The target is an ImmA/IrrE family metallo-endopeptidase from Bacillota.

Target sequence: MGDVLGYYNSYKRIHFIHINNSISDSLQKFVCAHELGHAILHHDANTPFLKKNTFYSTEKIEAEANAFAVELLIPDEVVYEYKDTSVTINEVAEIYGVPKEVSHLKLINM

Starting binder sequence: PPGVIIFVIKDEGVTTLAIIDDDDVDITEIIRAIAAVIDKVFNDDDDDETVIEVRATKSELRN

Predicted starting complex, target first:
């Protein structure tokens, strides 16, 4: 897969999520959640390949997939557990496998 | 009845999930099925293919 972390495609009624398995387990989790966002929200659209440099994408389709993945991996209950601590959202994201580049999406969605 | 079947194919360098659903599938069930697959991937499952079925199969009614 090279620089690609994952991608989504579909054939007929089959949704395919392809995950680079040379990366850390926690990043594989985020990649899976991101591509699941495409399967649910954008299943008939041409979605770009996920790369580390696309975490900063302002394109609506990628931002929606990133936000979906953040919500899936960091439930509100988790944020509540750390609310009264000195733990930052970046630190919570690291524990739950969410790249720090997108961890701010959790606070925006609350 | 709606059902979701997920095949997990582990190969060198890539893991592929093939998700087969009906038109009527509840989105919550798809999310639950994917969450279960994520847990298996991270628990060092040795199987090259894994089938996770969220609901009863429809093949039961075939002639």
């Amino acid at each position: 897969m090279g620089d690609v972390l994952g991608y989504y495609n579909s054939y007929k009624r089959i949704h395919f999520i392809h995950i680079n398995n040379s990366i850390s387990d926690s990043l594989q989790k985020f990649v899976c959640a991101h591509e699941l966002g495409h399967a649910i929200l954008h299943h008939d659209a041409n979605t770009p390949f996920l790369k580390k440099n696309t975490f900063y994408s302002t394109e609506k389709i990628e931002a929606e997939a990133n936000a979906f993945a953040v919500e899936l991996l960091i439930p509100d209950e988790v944020v509540y557990e750390y609310k009264d601590t000195s733990v930052t959202i970046n630190e919570v994201a690291e524990i739950y496998g969410v790249p720090k580049e997108v961890s701010h999406l959790k606070l925006i969605n609350m | 009845p709606p059902g979701v079947i997920i095949f997990v194919i582990k190969d060198e360098g890539v893991t592929t999930l093939a998700i087969i659903d009906d038109d009527d599938v509840d989105i919550t069930e798809i999310i639950r099925a994917i969450a279960a697959v994520i847990d298996k991937v991270f628990n060092d499952d040795d199987d090259d293919e894994t089938v996770i079925e969220v609901r009863a199969t429809k093949s039961e009614l075939r002639n």

Every structure and outcome here is a computed prediction, with no binding measurements behind it.

The first mutant changes binder threonine 15 to leucine, threonine 16 to alanine, aspartate 23 to tryptophan and valine 41 to tyrosine. The threonines, on strand 2, hydrogen-bond to target Asn21 and His18 respectively; the others contribute little contact. This is predicted to weaken binding sharply. No reliable pose emerges, possibly because those bonds are lost, and the start remains the working design.

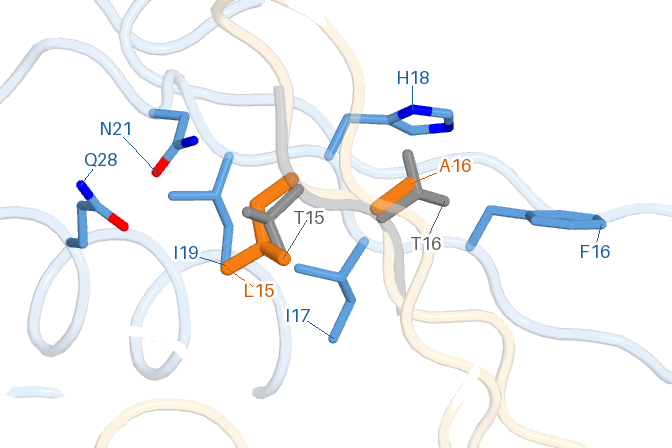
Threonine 15 to leucine and threonine 16 to alanine near target His18 and Asn21, with old side chains gray, new ones orange and target residues blue. In every panel, a dashed line is a polar contact in that particular model; the description keeps to bonds found in a majority of the models.

Next come leucine 17 to valine, isoleucine 34 to tyrosine and isoleucine 38 to aspartate. Leu17 pairs backbones with target Ile17, while the isoleucines, on helix 1, cover target Leu36, Lys29 and Cys32. Predicted binding weakens. The binder shifts, Tyr34 meets target Phe16, and Asp38 loses its hold, suggesting that charge suits this spot poorly.

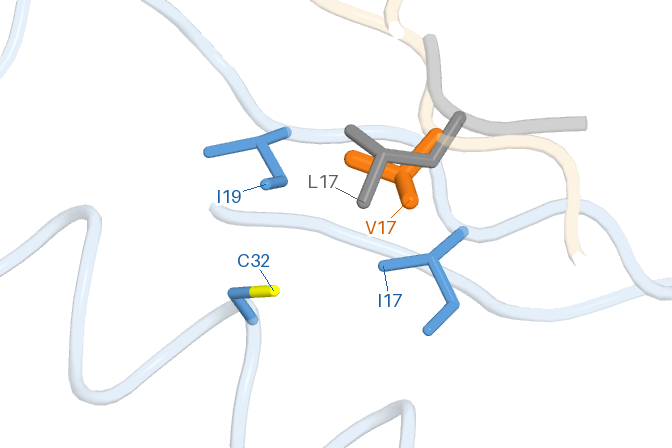
Leucine 17 to valine beside target Ile17, Ile19 and Cys32.

Leucine 17 to glycine accompanies isoleucine 31 to leucine and phenylalanine 42 to tyrosine. Helical Ile31 rests against target Ile40 and Phe68, and loop residue Phe42 against target Gln28 and Lys29. The combination is predicted to weaken binding greatly. Without a dependable pose the cause is uncertain, though glycine may loosen the pairing strand.

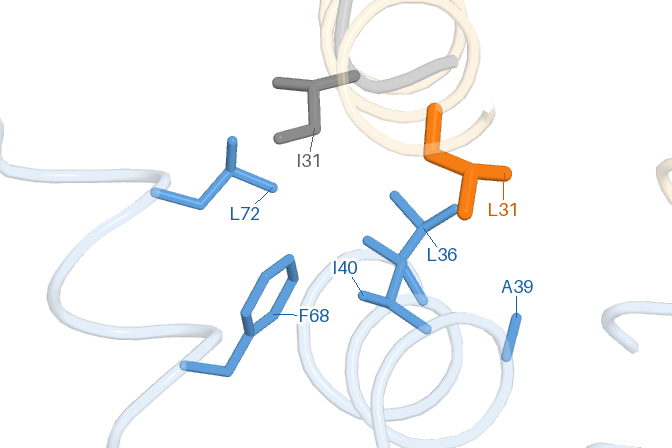
Isoleucine 31 to leucine among target Leu36, Ile40 and Phe68.

Phenylalanine 7 to arginine alters a strand 1 residue without lasting contacts, and aspartate 23 to glutamate a loop residue grazing target Arg13. Predicted binding is essentially unchanged. Neither gains a contact, and neither is kept.

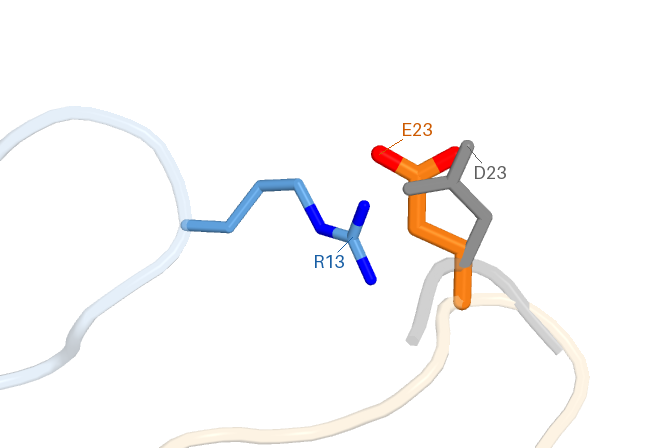
Aspartate 23 to glutamate near target Arg13.

Another mutant combines aspartate 11 to isoleucine, leucine 17 to isoleucine and isoleucine 30 to methionine. The backbones of Asp11 and Leu17 bond to target Asn21 and Ile17; Ile30 has no stable partner. Binding is predicted to stay level. Position 11 loses its bond, perhaps offset by a new backbone bond between binder Asp21 and target Arg13.

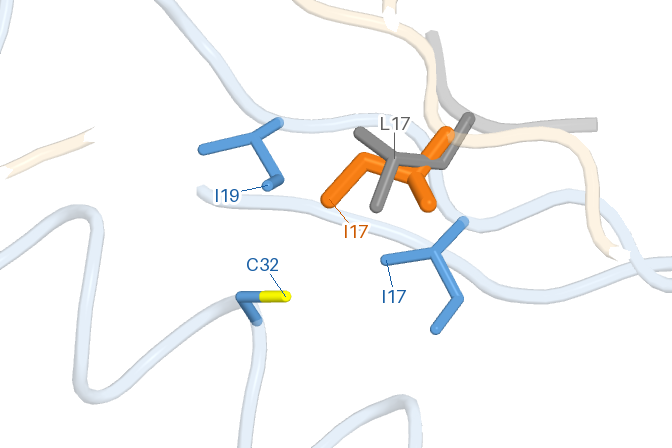
Leucine 17 to isoleucine beside target Ile17, Ile19 and Cys32.

Glutamate 12 to phenylalanine, in a loop brushing target Asn21, is paired with isoleucine 38 to asparagine, over target Lys29 and Cys32. The pair is predicted to weaken binding. No convincing pose results, but a polar residue at 38 is again a plausible cause.

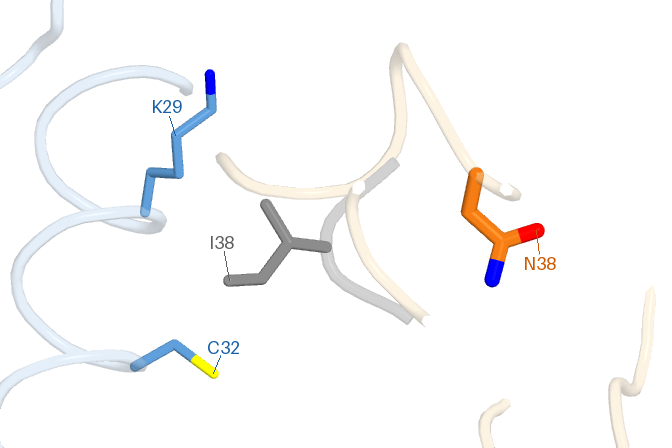
Isoleucine 38 to asparagine, overlaid on the earlier pose, with target Lys29 and Cys32.

Aspartate 23 to glutamate returns, near target Arg13, with isoleucine 27 to aspartate and isoleucine 34 to valine, helix positions touching target Ile40 and Leu36. Together they are predicted to strengthen binding, and become the working design. Both helix contacts persist, Glu23 forms a salt bridge with target Arg13, and binder Ile30 reaches target Ile40. Glu23 made no bridge earlier, so it may depend on the helix changes.

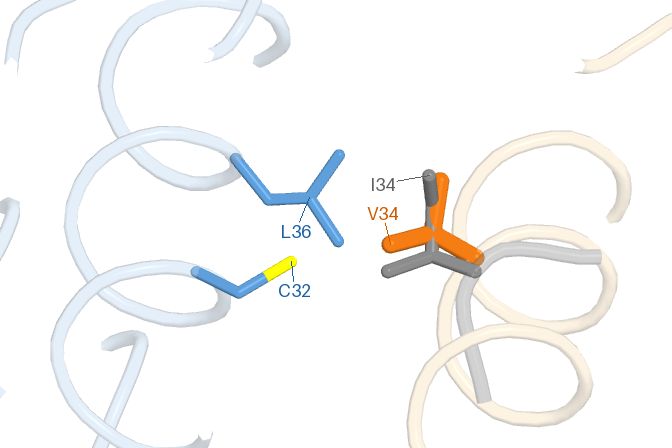
Isoleucine 34 to valine beside target Cys32 and Leu36.

Aspartate 21 to histidine changes a strand 2 residue skimming target Arg13 and His15, while isoleucine 38 to methionine revisits target Lys29 and Cys32. Predicted binding strengthens, and both are carried forward. His21 hydrogen-bonds to target His15, and Met38 preserves the packing. Either the added bond or methionine's flexible nonpolar chain could be responsible.

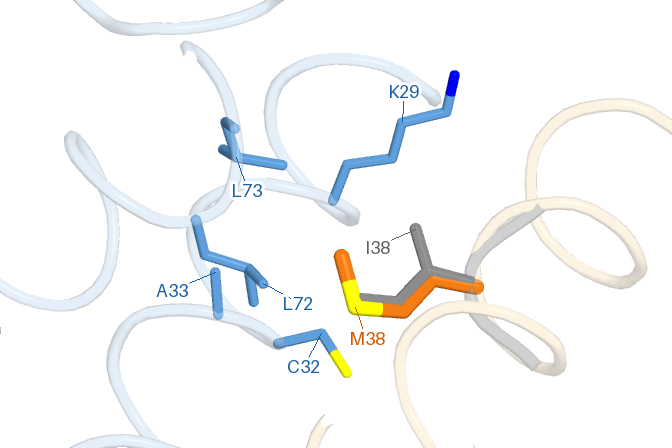
Isoleucine 38 to methionine among target Lys29, Cys32 and Leu72.

Glutamate 12 to aspartate and aspartate 44 to glycine, at loop positions lacking stable contacts, join isoleucine 31 to threonine, against target Ile40 and Phe68. This set is predicted to strengthen binding and is kept. Thr31 now lies against target Leu36 and Leu72, binder Met38 also reaches that Leu72, and Gly44's backbone bonds to target Asp25. Smaller residues may let the helix and loop settle differently.

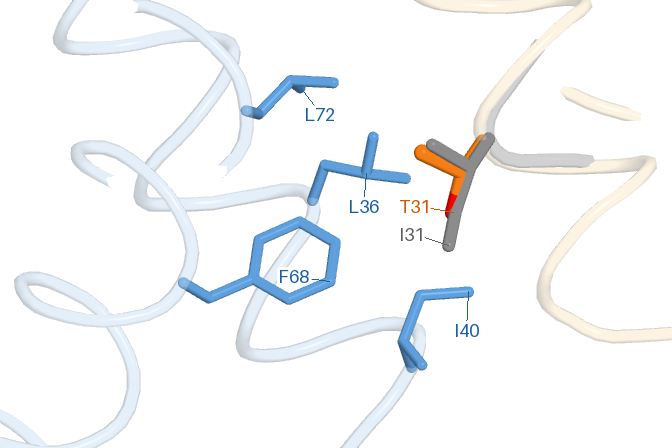
Isoleucine 31 to threonine among target Leu36, Ile40, Phe68 and Leu72.

The next substitutions are valine 14 to phenylalanine, isoleucine 19 to glutamine and asparagine 43 to glutamine. On strand 2, Val14 touches target Met1 and binder Ile19 covers target His15 and Ile17; Asn43 grazes target Asp25. Weaker binding is predicted. Phe14 gains target Val4 and Tyr7, among others, but Gln19 leaves target Ile17, and binder His21 and Gly44 lose their hydrogen bonds. Those losses apparently outweigh the aromatic packing.

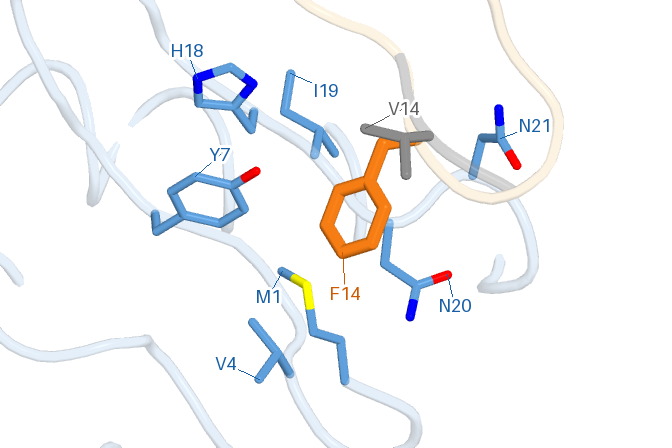
Valine 14 to phenylalanine near target Met1, Val4, Tyr7 and His18.

Valine 14 to alanine, alanine 18 to leucine, aspartate 27 to phenylalanine and alanine 35 to valine follow. The originals meet target Met1, Phe16, Ile40 and, marginally, Leu72, respectively. The mutant is predicted to weaken binding. Each position keeps its partner, but binder Ile30 loses target Ile40 and binder Met38 loses target Leu72, perhaps displaced by their bulkier neighbours.

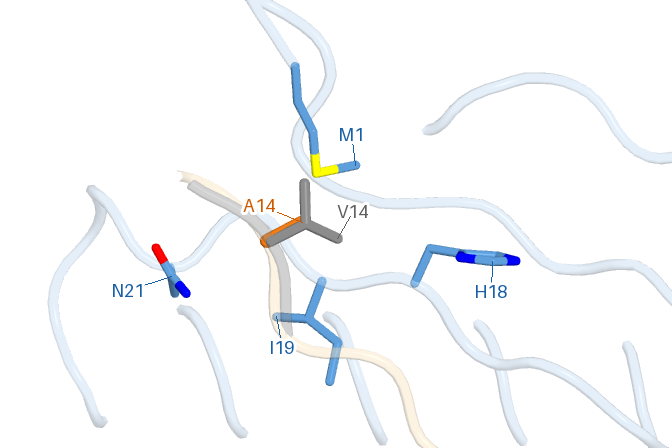
Valine 14 to alanine near target Met1 and Asn21.

Aspartate 11 to glutamate comes with aspartate 26 to serine, alanine 56 to phenylalanine and arginine 62 to asparagine. Only Asp11 has a steady contact, through its backbone to target Asn21. These substitutions are predicted to strengthen binding and enter the working design. Glu11 keeps that bond, the others add none, and binder Met38 loses target Leu72, so the contacts do not explain the gain.

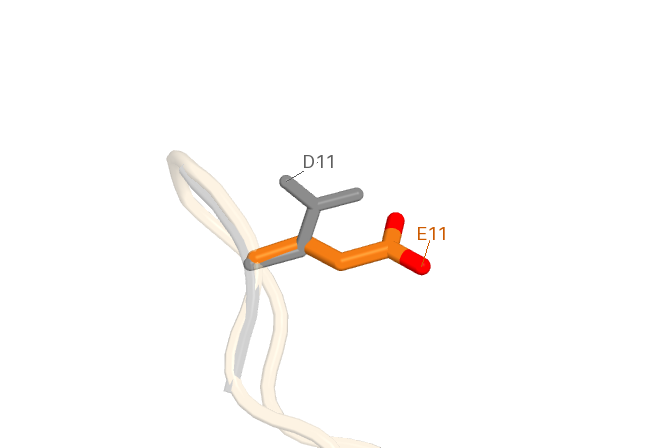
Aspartate 11 to glutamate, with no target residue near enough to draw.

Glutamate 11 to aspartate is then tried with valine 14 to alanine. Both backbones bond to target Asn21, and Val14 touches target Met1. Predicted binding holds steady. These contacts survive, suggesting that neither Glu11 nor Ala14 drove its earlier result. The working design stands.

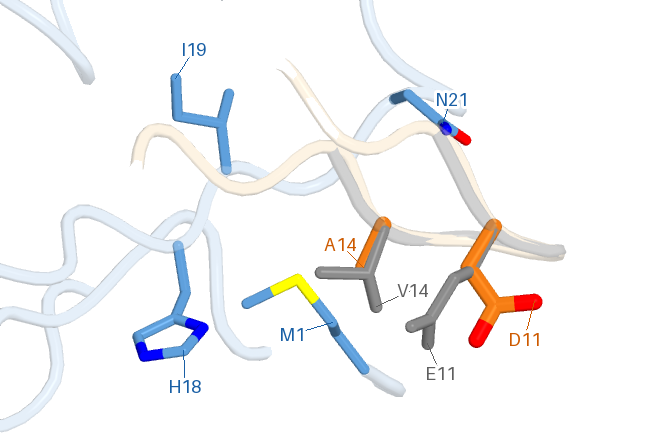
Valine 14 to alanine and glutamate 11 to aspartate, with target Met1 and Asn21.

Glycine 13 to leucine, threonine 15 to methionine, threonine 16 to leucine and leucine 17 to alanine rework the stretch bonded to target Ile17, His18, Ile19 and Asn21. Little change in binding is predicted. The threonine side-chain bonds disappear, but backbone pairing persists, and Leu16 may compensate by covering target Phe16 and His18. Those side-chain bonds therefore seem dispensable, and an incomplete explanation for the first mutant.

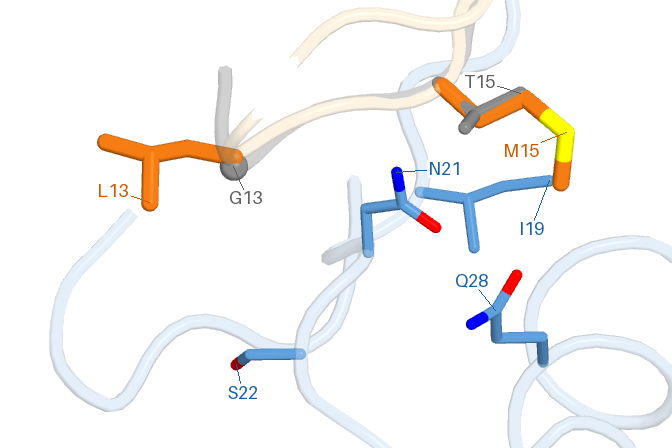
Glycine 13 to leucine and threonine 15 to methionine near target Ile19 and Asn21.

Isoleucine 19 to threonine is combined with phenylalanine 42 to aspartate. The isoleucine covers target His15 and Ile17; the ring spans target Ile19, Gln28, Lys29 and Cys32. Binding is predicted to weaken severely. Thr19 retains only backbone pairing, Asp42 has no lasting partner, and several bonds to target Asn21 vanish. Lost nonpolar packing is the likely cause.

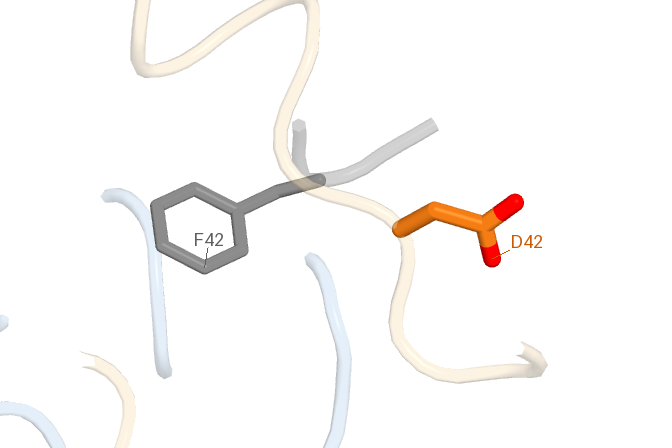
Phenylalanine 42 to aspartate, with the old binder overlaid on the new pose and no target residue near enough to draw.

Glutamate 11 to glutamine, threonine 16 to lysine and glutamate 23 to valine replace polar partners of target Asn21, His18 and Arg13. The predicted effect on binding is negligible. The salt bridge and several hydrogen bonds go, while Lys16 lies along target Phe16 and His18, possibly making up the difference.

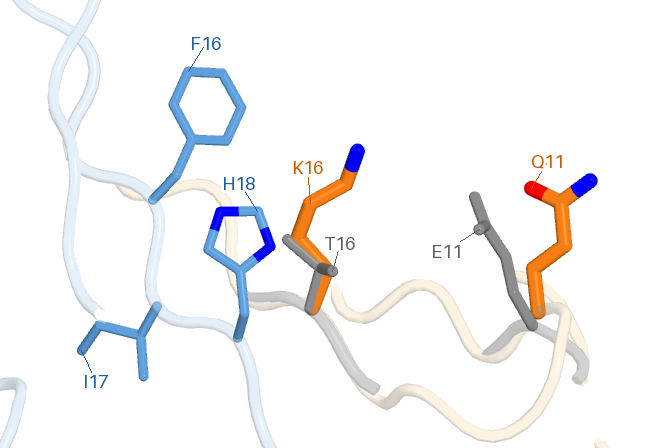
Threonine 16 to lysine and glutamate 11 to glutamine, with target Phe16 and His18.

Valine 14 to isoleucine and isoleucine 20 to valine, at target Met1 and Ile14, accompany aspartate 27 to lysine, at target Ile40, and methionine 38 to histidine, at target Lys29 and Cys32. Much weaker binding is predicted. The first three retain their partners, but His38 only skims the surface and binder Thr31 loses its packing. This fits a preference for nonpolar residues at 38.

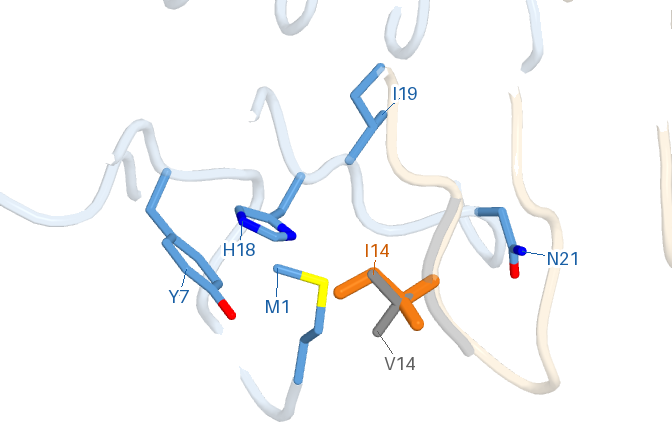
Valine 14 to isoleucine near target Met1 and His18.

Glutamate 11 to serine, leucine 17 to valine, isoleucine 19 to valine and phenylalanine 42 to tryptophan come next. The first three make backbone bonds to target Asn21, Ile17 and His15, and Phe42 covers the patch around target Gln28. Predicted binding stays about the same. Those bonds remain, and Trp42 adds a hydrogen bond to target Gln28, perhaps balancing contacts lost by binder Thr31 and Gly44.

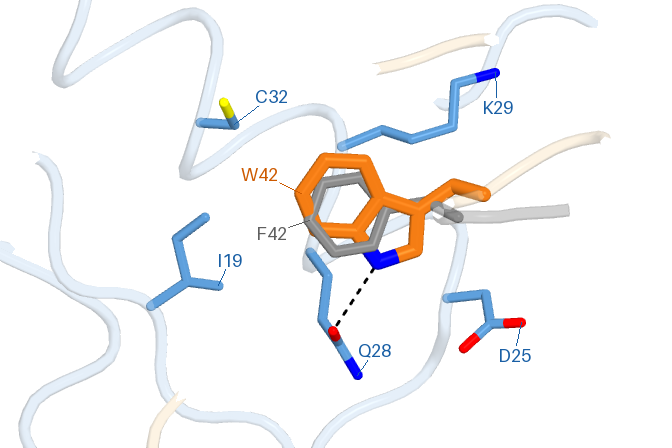
Phenylalanine 42 to tryptophan among target Asp25, Gln28, Lys29 and Cys32.

Leucine 17 to methionine, alanine 18 to serine and isoleucine 19 to valine alter the strand along target His15 to Ile17, while threonine 31 to serine faces target Leu36 and Leu72. This mutant is predicted to weaken binding greatly. Met17 gains packing against target Ile17 and Cys32, but Ser31 makes only glancing contact and binder Ile30 leaves target Ile40. The helix may be less securely seated.

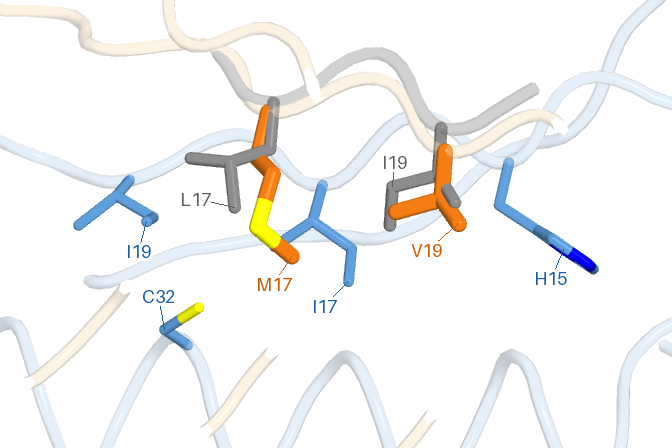
Leucine 17 to methionine and isoleucine 19 to valine near target His15, Ile17 and Cys32.

The best design overall is the working design that emerged with Glu11, Ser26, Phe56 and Asn62. It also carries Asp12, His21, Glu23, Asp27, Thr31, Val34, Met38 and Gly44, and is predicted to bind far more strongly than the start.

Final binder sequence: PPGVIIFVIKEDGVTTLAIIHDEDVSDTEITRAVAAVMDKVFNGDDDDETVIEVRFTKSELNN

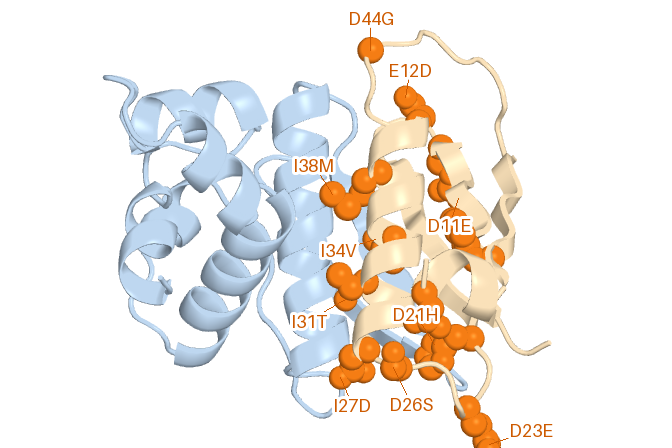
The final complex, with the target pale blue, the binder pale orange and side chains that differ from the start as orange spheres.

For this target, the predictions favor a binder whose backbone at 13, 15, 17 and 19 pairs with target Asn21, Ile19, Ile17 and His15. Many side chains along that stretch can vary, but binder position 19 fares best as isoleucine or valine. His21 and Glu23 add polar links to target His15 and Arg13, although the salt bridge appears replaceable.

On the helix, they favor isoleucine at 30, compact threonine and valine at 31 and 34, and nonpolar methionine at 38, covering target Ile40, Leu36, Leu72 and Cys32. In the following loop, phenylalanine or tryptophan at 42 suits the surface around target Gln28 and Lys29. Because the substitutions came in groups, these preferences are inferences, as are the things to avoid: polar or charged residues at 19 and 38, aspartate at 42, glycine at 17, serine at 31, and extra bulk that crowds the helix face.